Engineer: What is the target?

Analyst: It is an OmpA-like domain-containing protein from Bacteroidota, possibly just one domain of it. The site centres on an exposed strand near its N-terminus, flanked by loops and a helix.

Engineer: The target sequence is: MTGSRNLVLELVPAAVGSSLELPTLIFAQGKYTLLSASYTELNRLARTLDDNPMVNIRLEGHTDNQGNAGLNVKLSEERVAEVKRYLVSRGVAEKRISTVGYGGAKPRASNAQEETRKLNRRVEFTIVK

The starting design, an 83-residue minibinder, is: MATKRVTISEEAYERLLRRLRRRYRRWRRLGEAPGSFRVSVRDVRGRIHRYTFFILRERDGYFALLVRDADGNYYFLRLDKNR

The two are predicted to dock like this:
Amino acid sequence: MTGSRNLVLELVPAAVGSSLELPTLIFAQGKYTLLSASYTELNRLARTLDDNPMVNIRLEGHTDNQGNAGLNVKLSEERVAEVKRYLVSRGVAEKRISTVGYGGAKPRASNAQEETRKLNRRVEFTIVK
Amino acid sequence: MATKRVTISEEAYERLLRRLRRRYRRWRRLGEAPGSFRVSVRDVRGRIHRYTFFILRERDGYFALLVRDADGNYYFLRLDKNR
Repeated sequence: MTGSRNLVLELVPAAVGSSLELPTLIFAQGKYTLLSASYTELNRLARTLDDNPMVNIRLEGHTDNQGNAGLNVKLSEERVAEVKRYLVSRGVAEKRISTVGYGGAKPRASNAQEETRKLNRRVEFTIVK
Repeated sequence: MATKRVTISEEAYERLLRRLRRRYRRWRRLGEAPGSFRVSVRDVRGRIHRYTFFILRERDGYFALLVRDADGNYYFLRLDKNR
């Protein structure tokens, strides 16, 4: 037993049906109000954060490329503020949630057609320290 | 993406546990966020694995972690506490 025993780290992929799945929330054009489907995702996330109290998150806000770039930064900030307000109302400590708004600077999908452009109108989540 | 198994010495495993226990104690006692930390783990074949560990929770008998590898892939890891 004197240090000769080997142990296995079993790393289970987090992206496959994991208990800590971080959603992407989609928004209507020009809006920061939460859609009904977003509430379902956020309620699940709040429970996950309650179950994992040592986890902090960052909310990253985005728009498509339509309209004024400066106003889009403001809109993306409003989106993350709305999401944060909801999570806090569900019992997540405010200090566990940081926010940033990128406006249209970080598209995830093509802005050429509405079918893909709508995917850029979103809030993403990142696990932080 | 398949489950990855990395075999390490008991000594390397105990070093990880000591780091986790220290961060957990600070979080519990002082309210300090446990943060993430980078770990280089040598497996029994001599290969070096570089990870970022995020502590999710502490439970009786184990720590639950989120682990990011060098390629940006995320994994869950349960680290059982030794006696």

How do they fit together?

Analyst: The binder's first strand pairs with the target's through backbone hydrogen bonds to Leu7, Leu9 and Leu11, while its fifth bonds to target Val12 and Ala14. These structures and all the outcomes come from a prediction model, with no binding measurements behind them.

Engineer: Each mutant is compared with the parent sequence, the best design so far. What does M1G/T3I do?

Analyst: Predicted binding is unchanged. In the binder's opening loop, Gly1 only grazes target Pro13, where methionine packed. Ile3 keeps threonine's contact with target Glu10 but loses Val12, so these contacts seem to matter little.

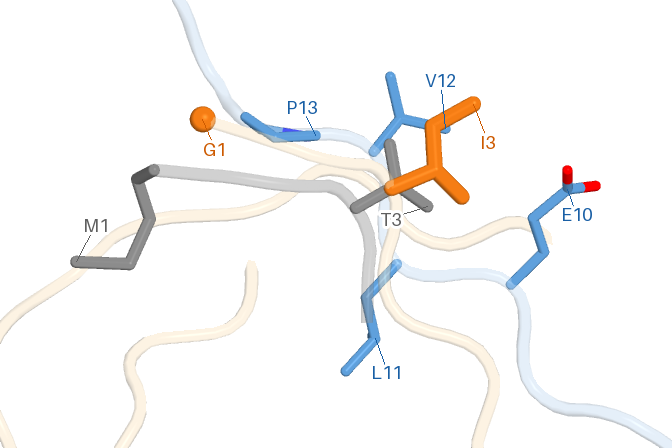
M1G/T3I beside target Glu10 to Pro13, with old side chains gray, new ones orange and target residues blue. Dashes in these pictures mark polar contacts in a single prediction; the description keeps to bonds found in a majority of the models.

Engineer: And K4L/V6I?

Analyst: Neither a gain nor a loss is predicted. Both first-strand positions keep their backbone hydrogen bonds, to target Leu11 and Leu9 respectively, and Leu4 packs against Leu11 as lysine did. Main-chain pairing can accommodate various side chains.

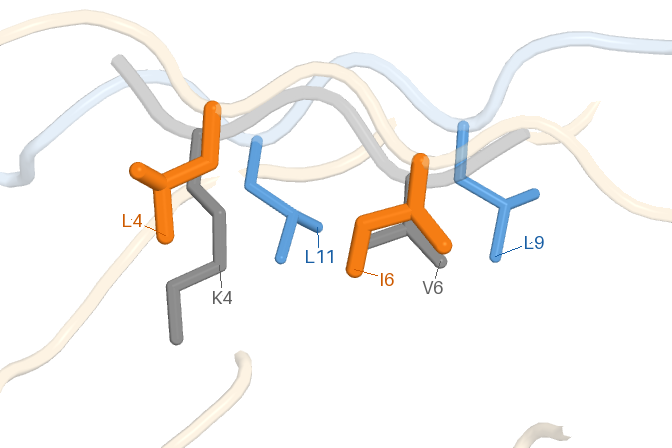
K4L/V6I with target Leu9 and Leu11.

Engineer: What about L16K/Y24F?

Analyst: It is expected to bind about as well as the parent sequence. In the binder's helix, Lys16 gives up leucine's contact with target Leu9. Phe24 brushes target Arg44, whereas tyrosine had no steady partner.

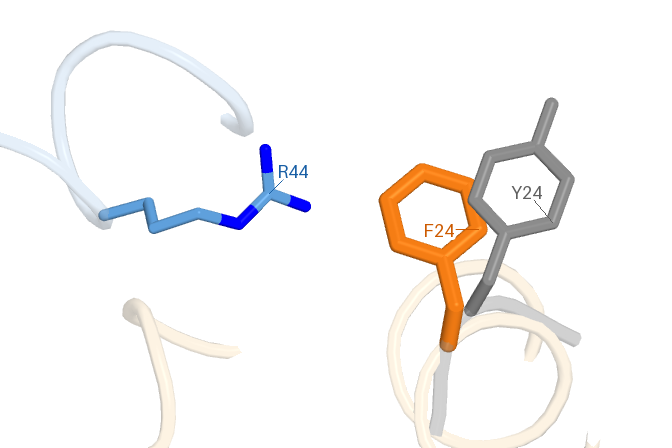
Y24F near target Arg44, with the old binder laid onto the new pose.

Engineer: How does R5I/S9Y fare?

Analyst: It is a predicted loss, with no reliable pose to inspect. On the first strand, binder Arg5 had packed against target Val8 and formed a salt bridge with target Glu10, which isoleucine cannot make. Binder Ser9 only skimmed target Arg5 and Asn6, but a bulky tyrosine might crowd that spot. Either edit could be responsible.

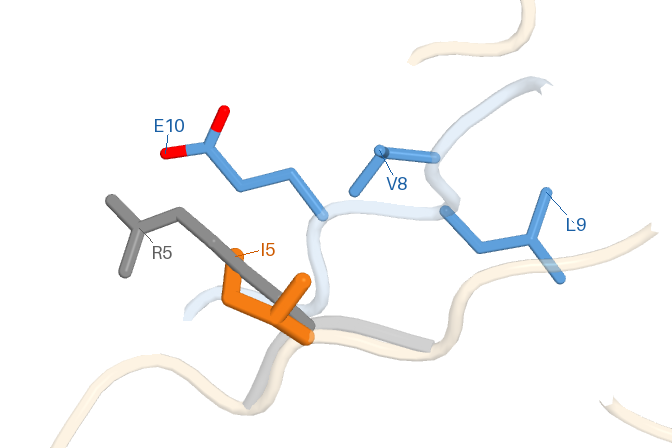
R5I near target Val8, Leu9 and Glu10, with the mutant laid onto the earlier design's pose.

Engineer: What happens with M1I/V6W?

Analyst: Expected binding stays level. Ile1 replaces methionine against target Pro13. Trp6 keeps the backbone bond and adds packing on target Leu9, but binder Leu16 loses that residue, and binder Lys4 and Val67 stop packing on target Leu11. The changes may cancel out.

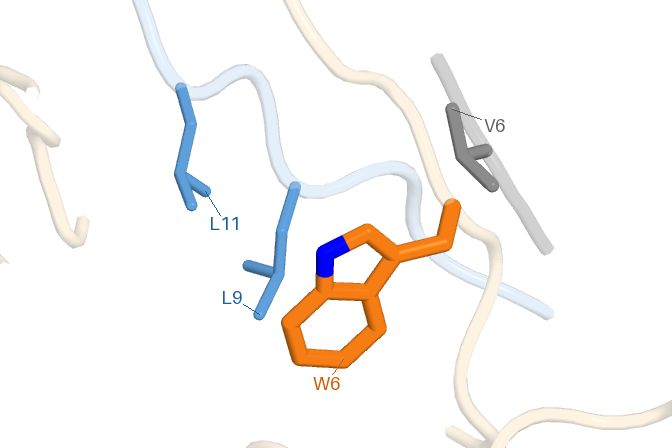
V6W with target Leu9 and Leu11.

Engineer: And R5D/L16I/R57K?

Analyst: No real change is predicted. Ile16 loses target Leu9, while Lys57, on the third strand, picks up target Pro23. Asp5 still touches target Val8 but puts a negative charge beside target Glu10. The salt bridge therefore looks dispensable, which shifts suspicion for the earlier loss toward S9Y.

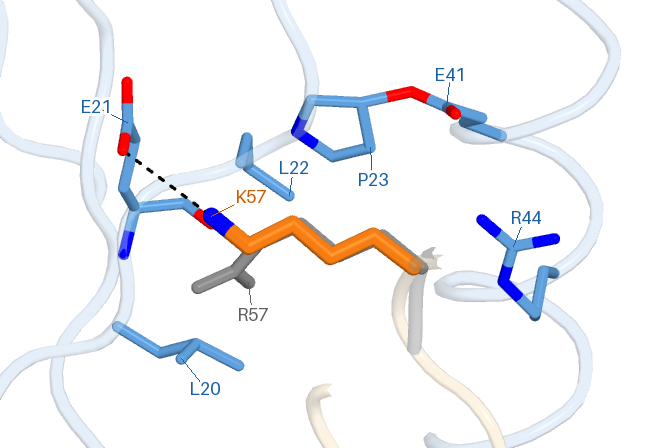
R57K with target Leu20 to Pro23, Glu41 and Arg44, with the old binder laid onto the new pose.

Engineer: What of S9N/V41K/R57K?

Analyst: This mutant is expected to be a weaker binder, and its placement is uncertain. R57K was just tolerated, which points toward the other edits. Binder Val41, on the second strand, lay at the fringe of target Leu9, a greasy setting for lysine. Binder Ser9 has now been enlarged in two losing mutants, though never alone.

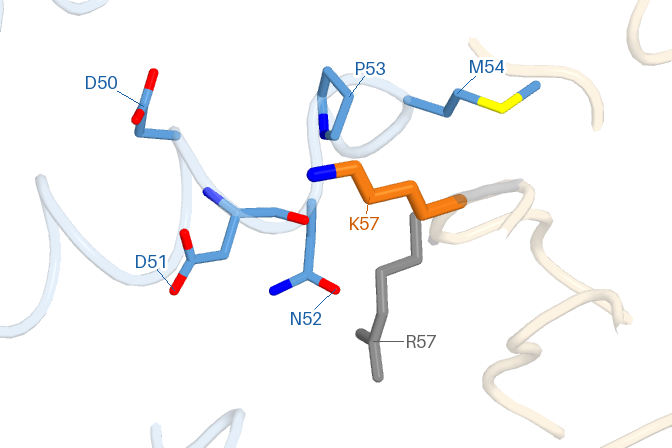
R57K with target Asp50 to Met54, with the mutant laid onto the earlier design's pose.

Engineer: What does V6F/R59T bring?

Analyst: A predicted gain, making it the new parent sequence. Phe6 keeps the backbone bond and adds a ring against target Leu9, while position 59 has no steady contact before or after. Elsewhere, binder Tyr24 gains a hydrogen bond to target Arg44, and binder Leu56 reaches target Glu21 and Leu22. Tryptophan made the same local trade in packing without benefit, so the ring alone may not explain this.

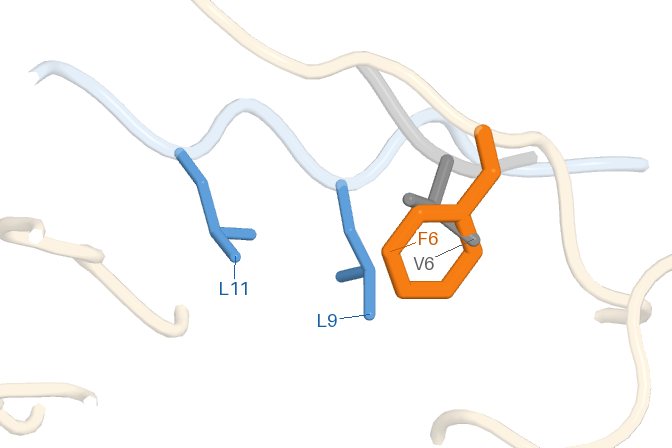
V6F with target Leu9 and Leu11, with the old binder laid onto the new pose.

Engineer: How about A2L/Y13F/L66P?

Analyst: The predicted loss is large, and no dependable pose emerges. Binder Ala2 had hardly touched target Pro13. Binder Tyr13, in the helix, packed against target Leu7 and Leu9, and phenylalanine removes only its hydroxyl. Leu66 had only light contacts, but it sits in the binder's fourth strand, where proline could disrupt the sheet. That is my main suspect.

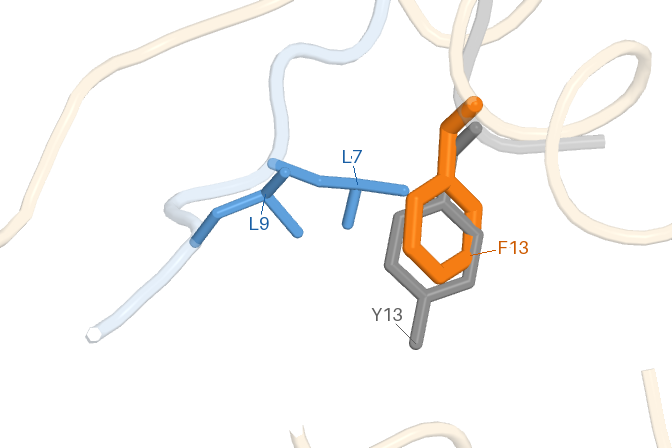
Y13F near target Leu7 and Leu9, with the mutant laid onto the earlier design's pose.

Engineer: And P34D/I55Y/F76I?

Analyst: It is expected to be a stronger binder, and all three edits carry forward. On the third strand, Tyr55 packs against target Arg44 and makes a backbone hydrogen bond to Thr48, both of which isoleucine only grazed. Loop residue Asp34 gives up proline's packing on target Arg44 and just brushes Arg47. On the fifth strand, Ile76 keeps the bond to target Val12 and the packing on Ala14 and Ile127, but trades Glu21 and Leu22 for Leu20. A better grip on the target's helix is plausible, though no edit is isolated.

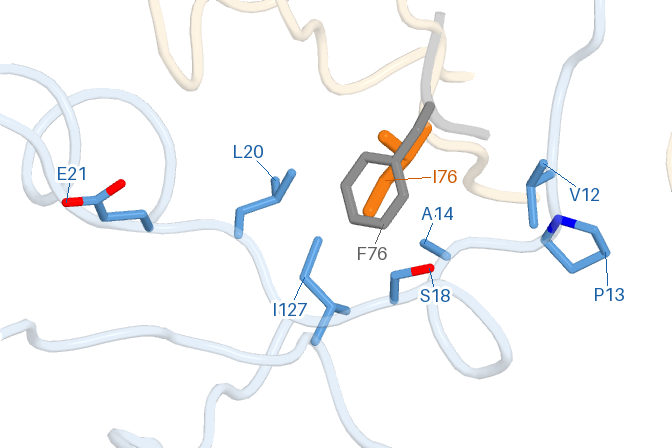
F76I with target Val12, Pro13, Ala14, Ser18, Leu20, Glu21 and Ile127.

Engineer: What does F54L/E58S/L77V do?

Analyst: The prediction is a loss. On the third strand, Leu54 keeps target Asn52 and gains a backbone bond to Thr48, but drops phenylalanine's packing on Thr48 and Asp51, and binder Tyr55 loses its own bond to Thr48. Position 58 has no steady contact either way. Val77, on the fifth strand, retains target Leu11 but loses Leu9, possibly because it is shorter.

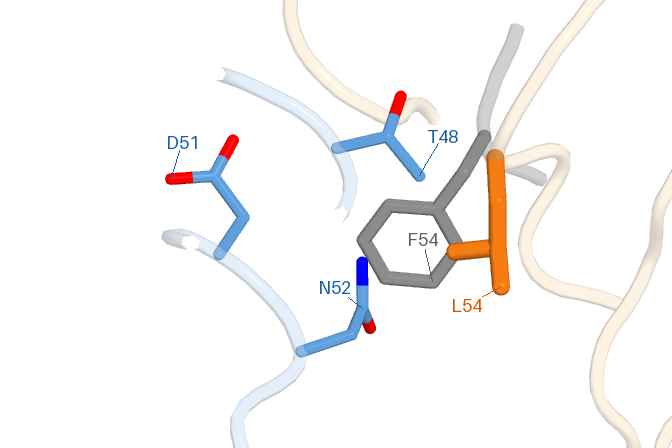
F54L with target Thr48, Asp51 and Asn52.

Engineer: And F54H/R57S?

Analyst: Here a gain is predicted, and this becomes the parent sequence. His54 keeps a ring against target Thr48 and Asn52, losing Asp51 but adding a hydrogen bond to Asn52. A polar ring may suit this polar patch. Ser57 preserves arginine's hydrogen bond to the backbone of target Glu21, without the Pro23 contact. Binder Leu56 also gains target Ile127, and binder Thr59 meets Glu21. Either edit, or both, could be helping.

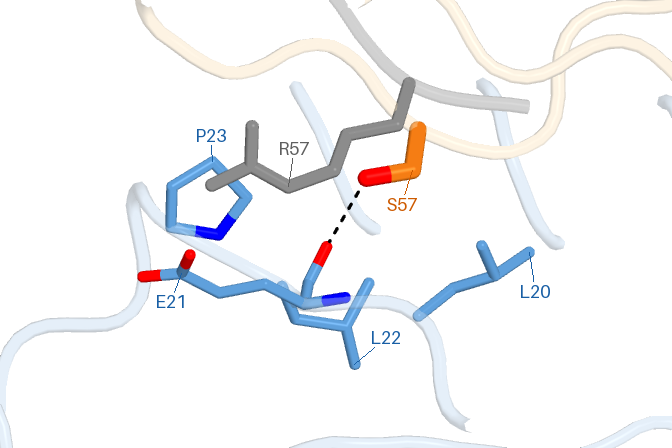
R57S with target Leu20 to Pro23.

Engineer: How does L66V/L77M compare?

Analyst: It is expected to be a much weaker binder. Val66 keeps target Asn52 but loses leucine's contact with Thr48, while Met77 touches target Leu9 and Leu11 as before. Hydrogen bonds from binder His54 to target Asn52 and from binder Tyr55 to target Glu41 disappear, as does binder Trp27's packing on target Thr40. These conservative edits seem to loosen the hold on the target's helix.

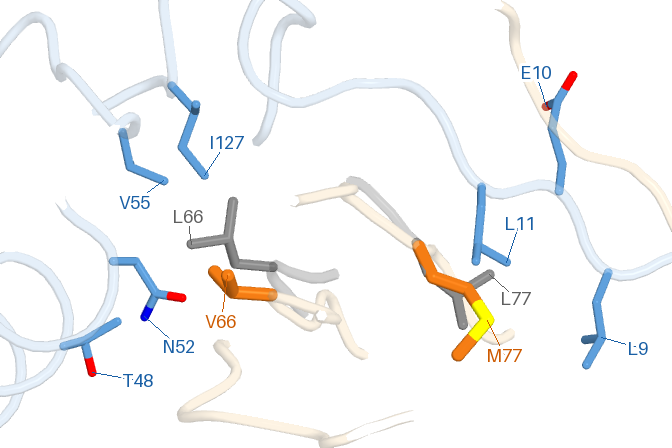
L66V/L77M with target Leu9, Glu10, Leu11, Thr48, Asn52, Val55 and Ile127.

Engineer: What about T3I/A33P/Y51F?

Analyst: Predicted binding holds steady. Ile3 keeps target Glu10 but loses Val12, and Phe51, on the third strand, packs on target Leu11 as tyrosine did. Loop residue Pro33 contacts target Asn43, Arg44 and Arg47, with a backbone bond to Arg47, which alanine only skimmed. The extra contacts bring no evident benefit.

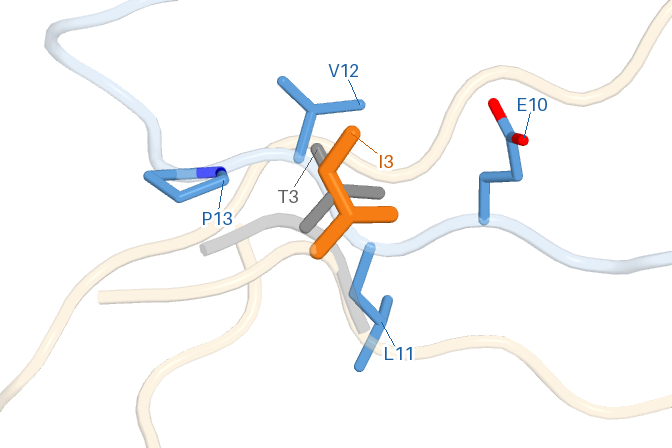
T3I with target Glu10 to Pro13.

Engineer: And T3I/T7R/L66M?

Analyst: This one is a predicted loss. Ile3 keeps threonine's contacts and was tolerated before. Arg7, on the first strand, adds target Val8 to the existing Asn6 contact. Met66 keeps target Asn52 but trades Thr48 for Val55. Valine at 66 also lost Thr48, so leucine's shape may matter there, although T7R remains a suspect.

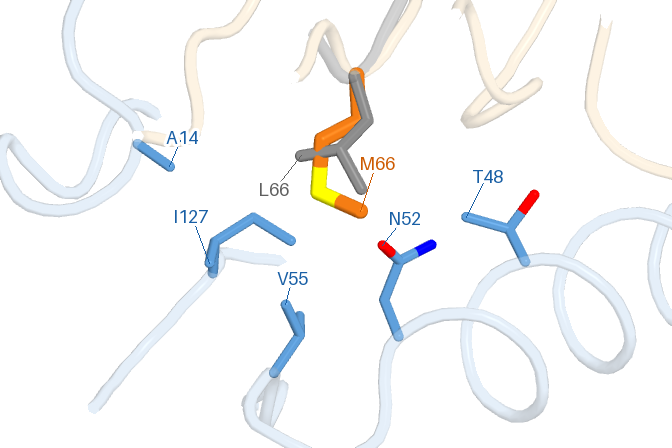
L66M with target Ala14, Thr48, Asn52, Val55 and Ile127.

Engineer: What does T3I/A33P do?

Analyst: It is expected to match the parent sequence. Ile3 retains target Glu10 and Val12, and Pro33 again rests against target Asn43, Arg44 and Arg47. The outcome is the same with or without Y51F, suggesting that hydroxyl contributes little.

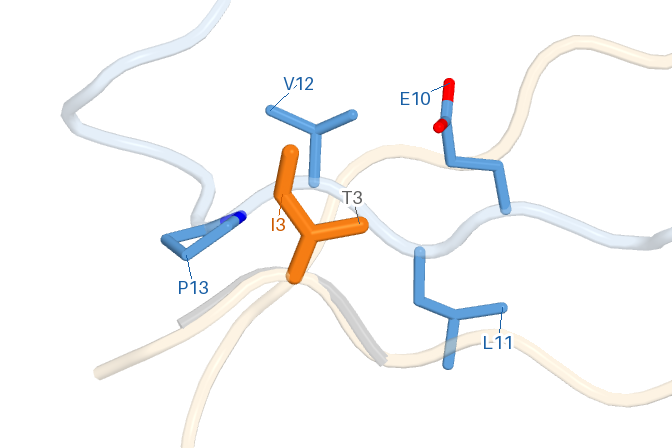
T3I beside target Glu10, Leu11, Val12 and Pro13.

Engineer: And K4R/F6L?

Analyst: The prediction shows no meaningful difference. Both backbone bonds persist. Arg4 adds packing on target Leu11, while Leu6 loses the ring's packing on target Leu9. Either these offset each other or the ring is not essential.

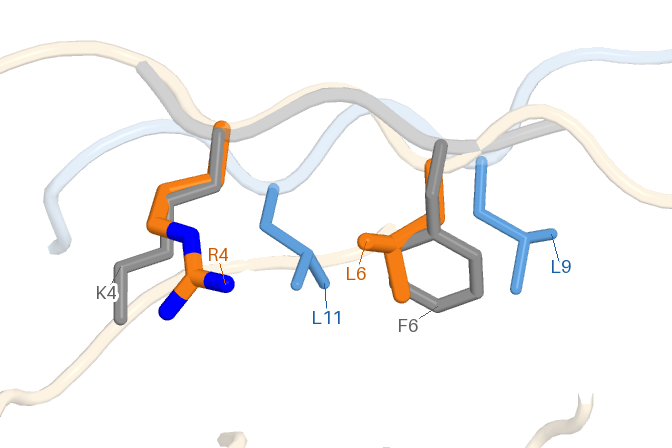
K4R/F6L with target Leu9 and Leu11.

Engineer: Which design is best overall?

Analyst: The one carrying V6F/P34D/F54H/I55Y/R57S/R59T/F76I. It is expected to be a much stronger binder than the start, and its interface is modelled with confidence. Its sequence is: MATKRFTISEEAYERLLRRLRRRYRRWRRLGEADGSFRVSVRDVRGRIHRYTFHYLSETDGYFALLVRDADGNYYILRLDKNR

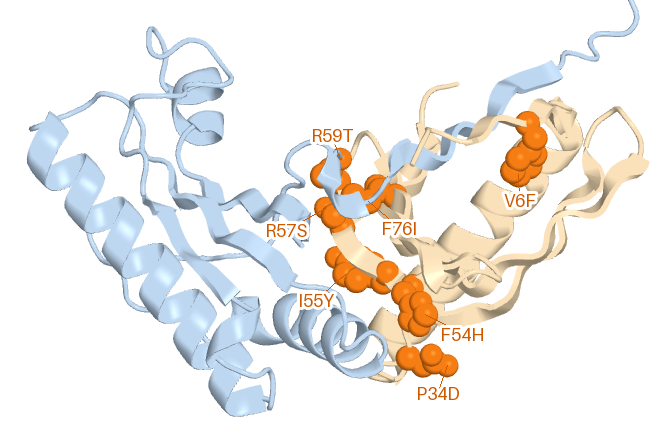
The final complex, with the target pale blue, the binder pale orange and side chains that differ from the start as orange spheres.

Engineer: So what does this target want from a binder?

Analyst: The predictions favor backbone pairing along the target's exposed strand, from binder positions 4, 6, 8, 10, 74 and 76. Its leucines are covered by hydrophobic or aromatic side chains, including binder Phe6, Ile8, Tyr13, Tyr51, Tyr75 and Leu77. Positions 4 and 6 accept considerable variety.

Toward the target's helix, they favor a polar ring at 54 that can bond to target Asn52, tyrosine at 55 for target Glu41 and Arg44, and leucine at 66 against target Thr48. Binder Leu56 and Ile76 supply nonpolar packing on target Ile127, and a small serine at 57 suffices to bond to the backbone of target Glu21.

They argue against replacing binder Leu66 or Leu77, enlarging Ser9, or putting proline into the sheet, though each warning rests on combined edits. Edits in the opening loop and extra contacts at 33 offer no predicted gain.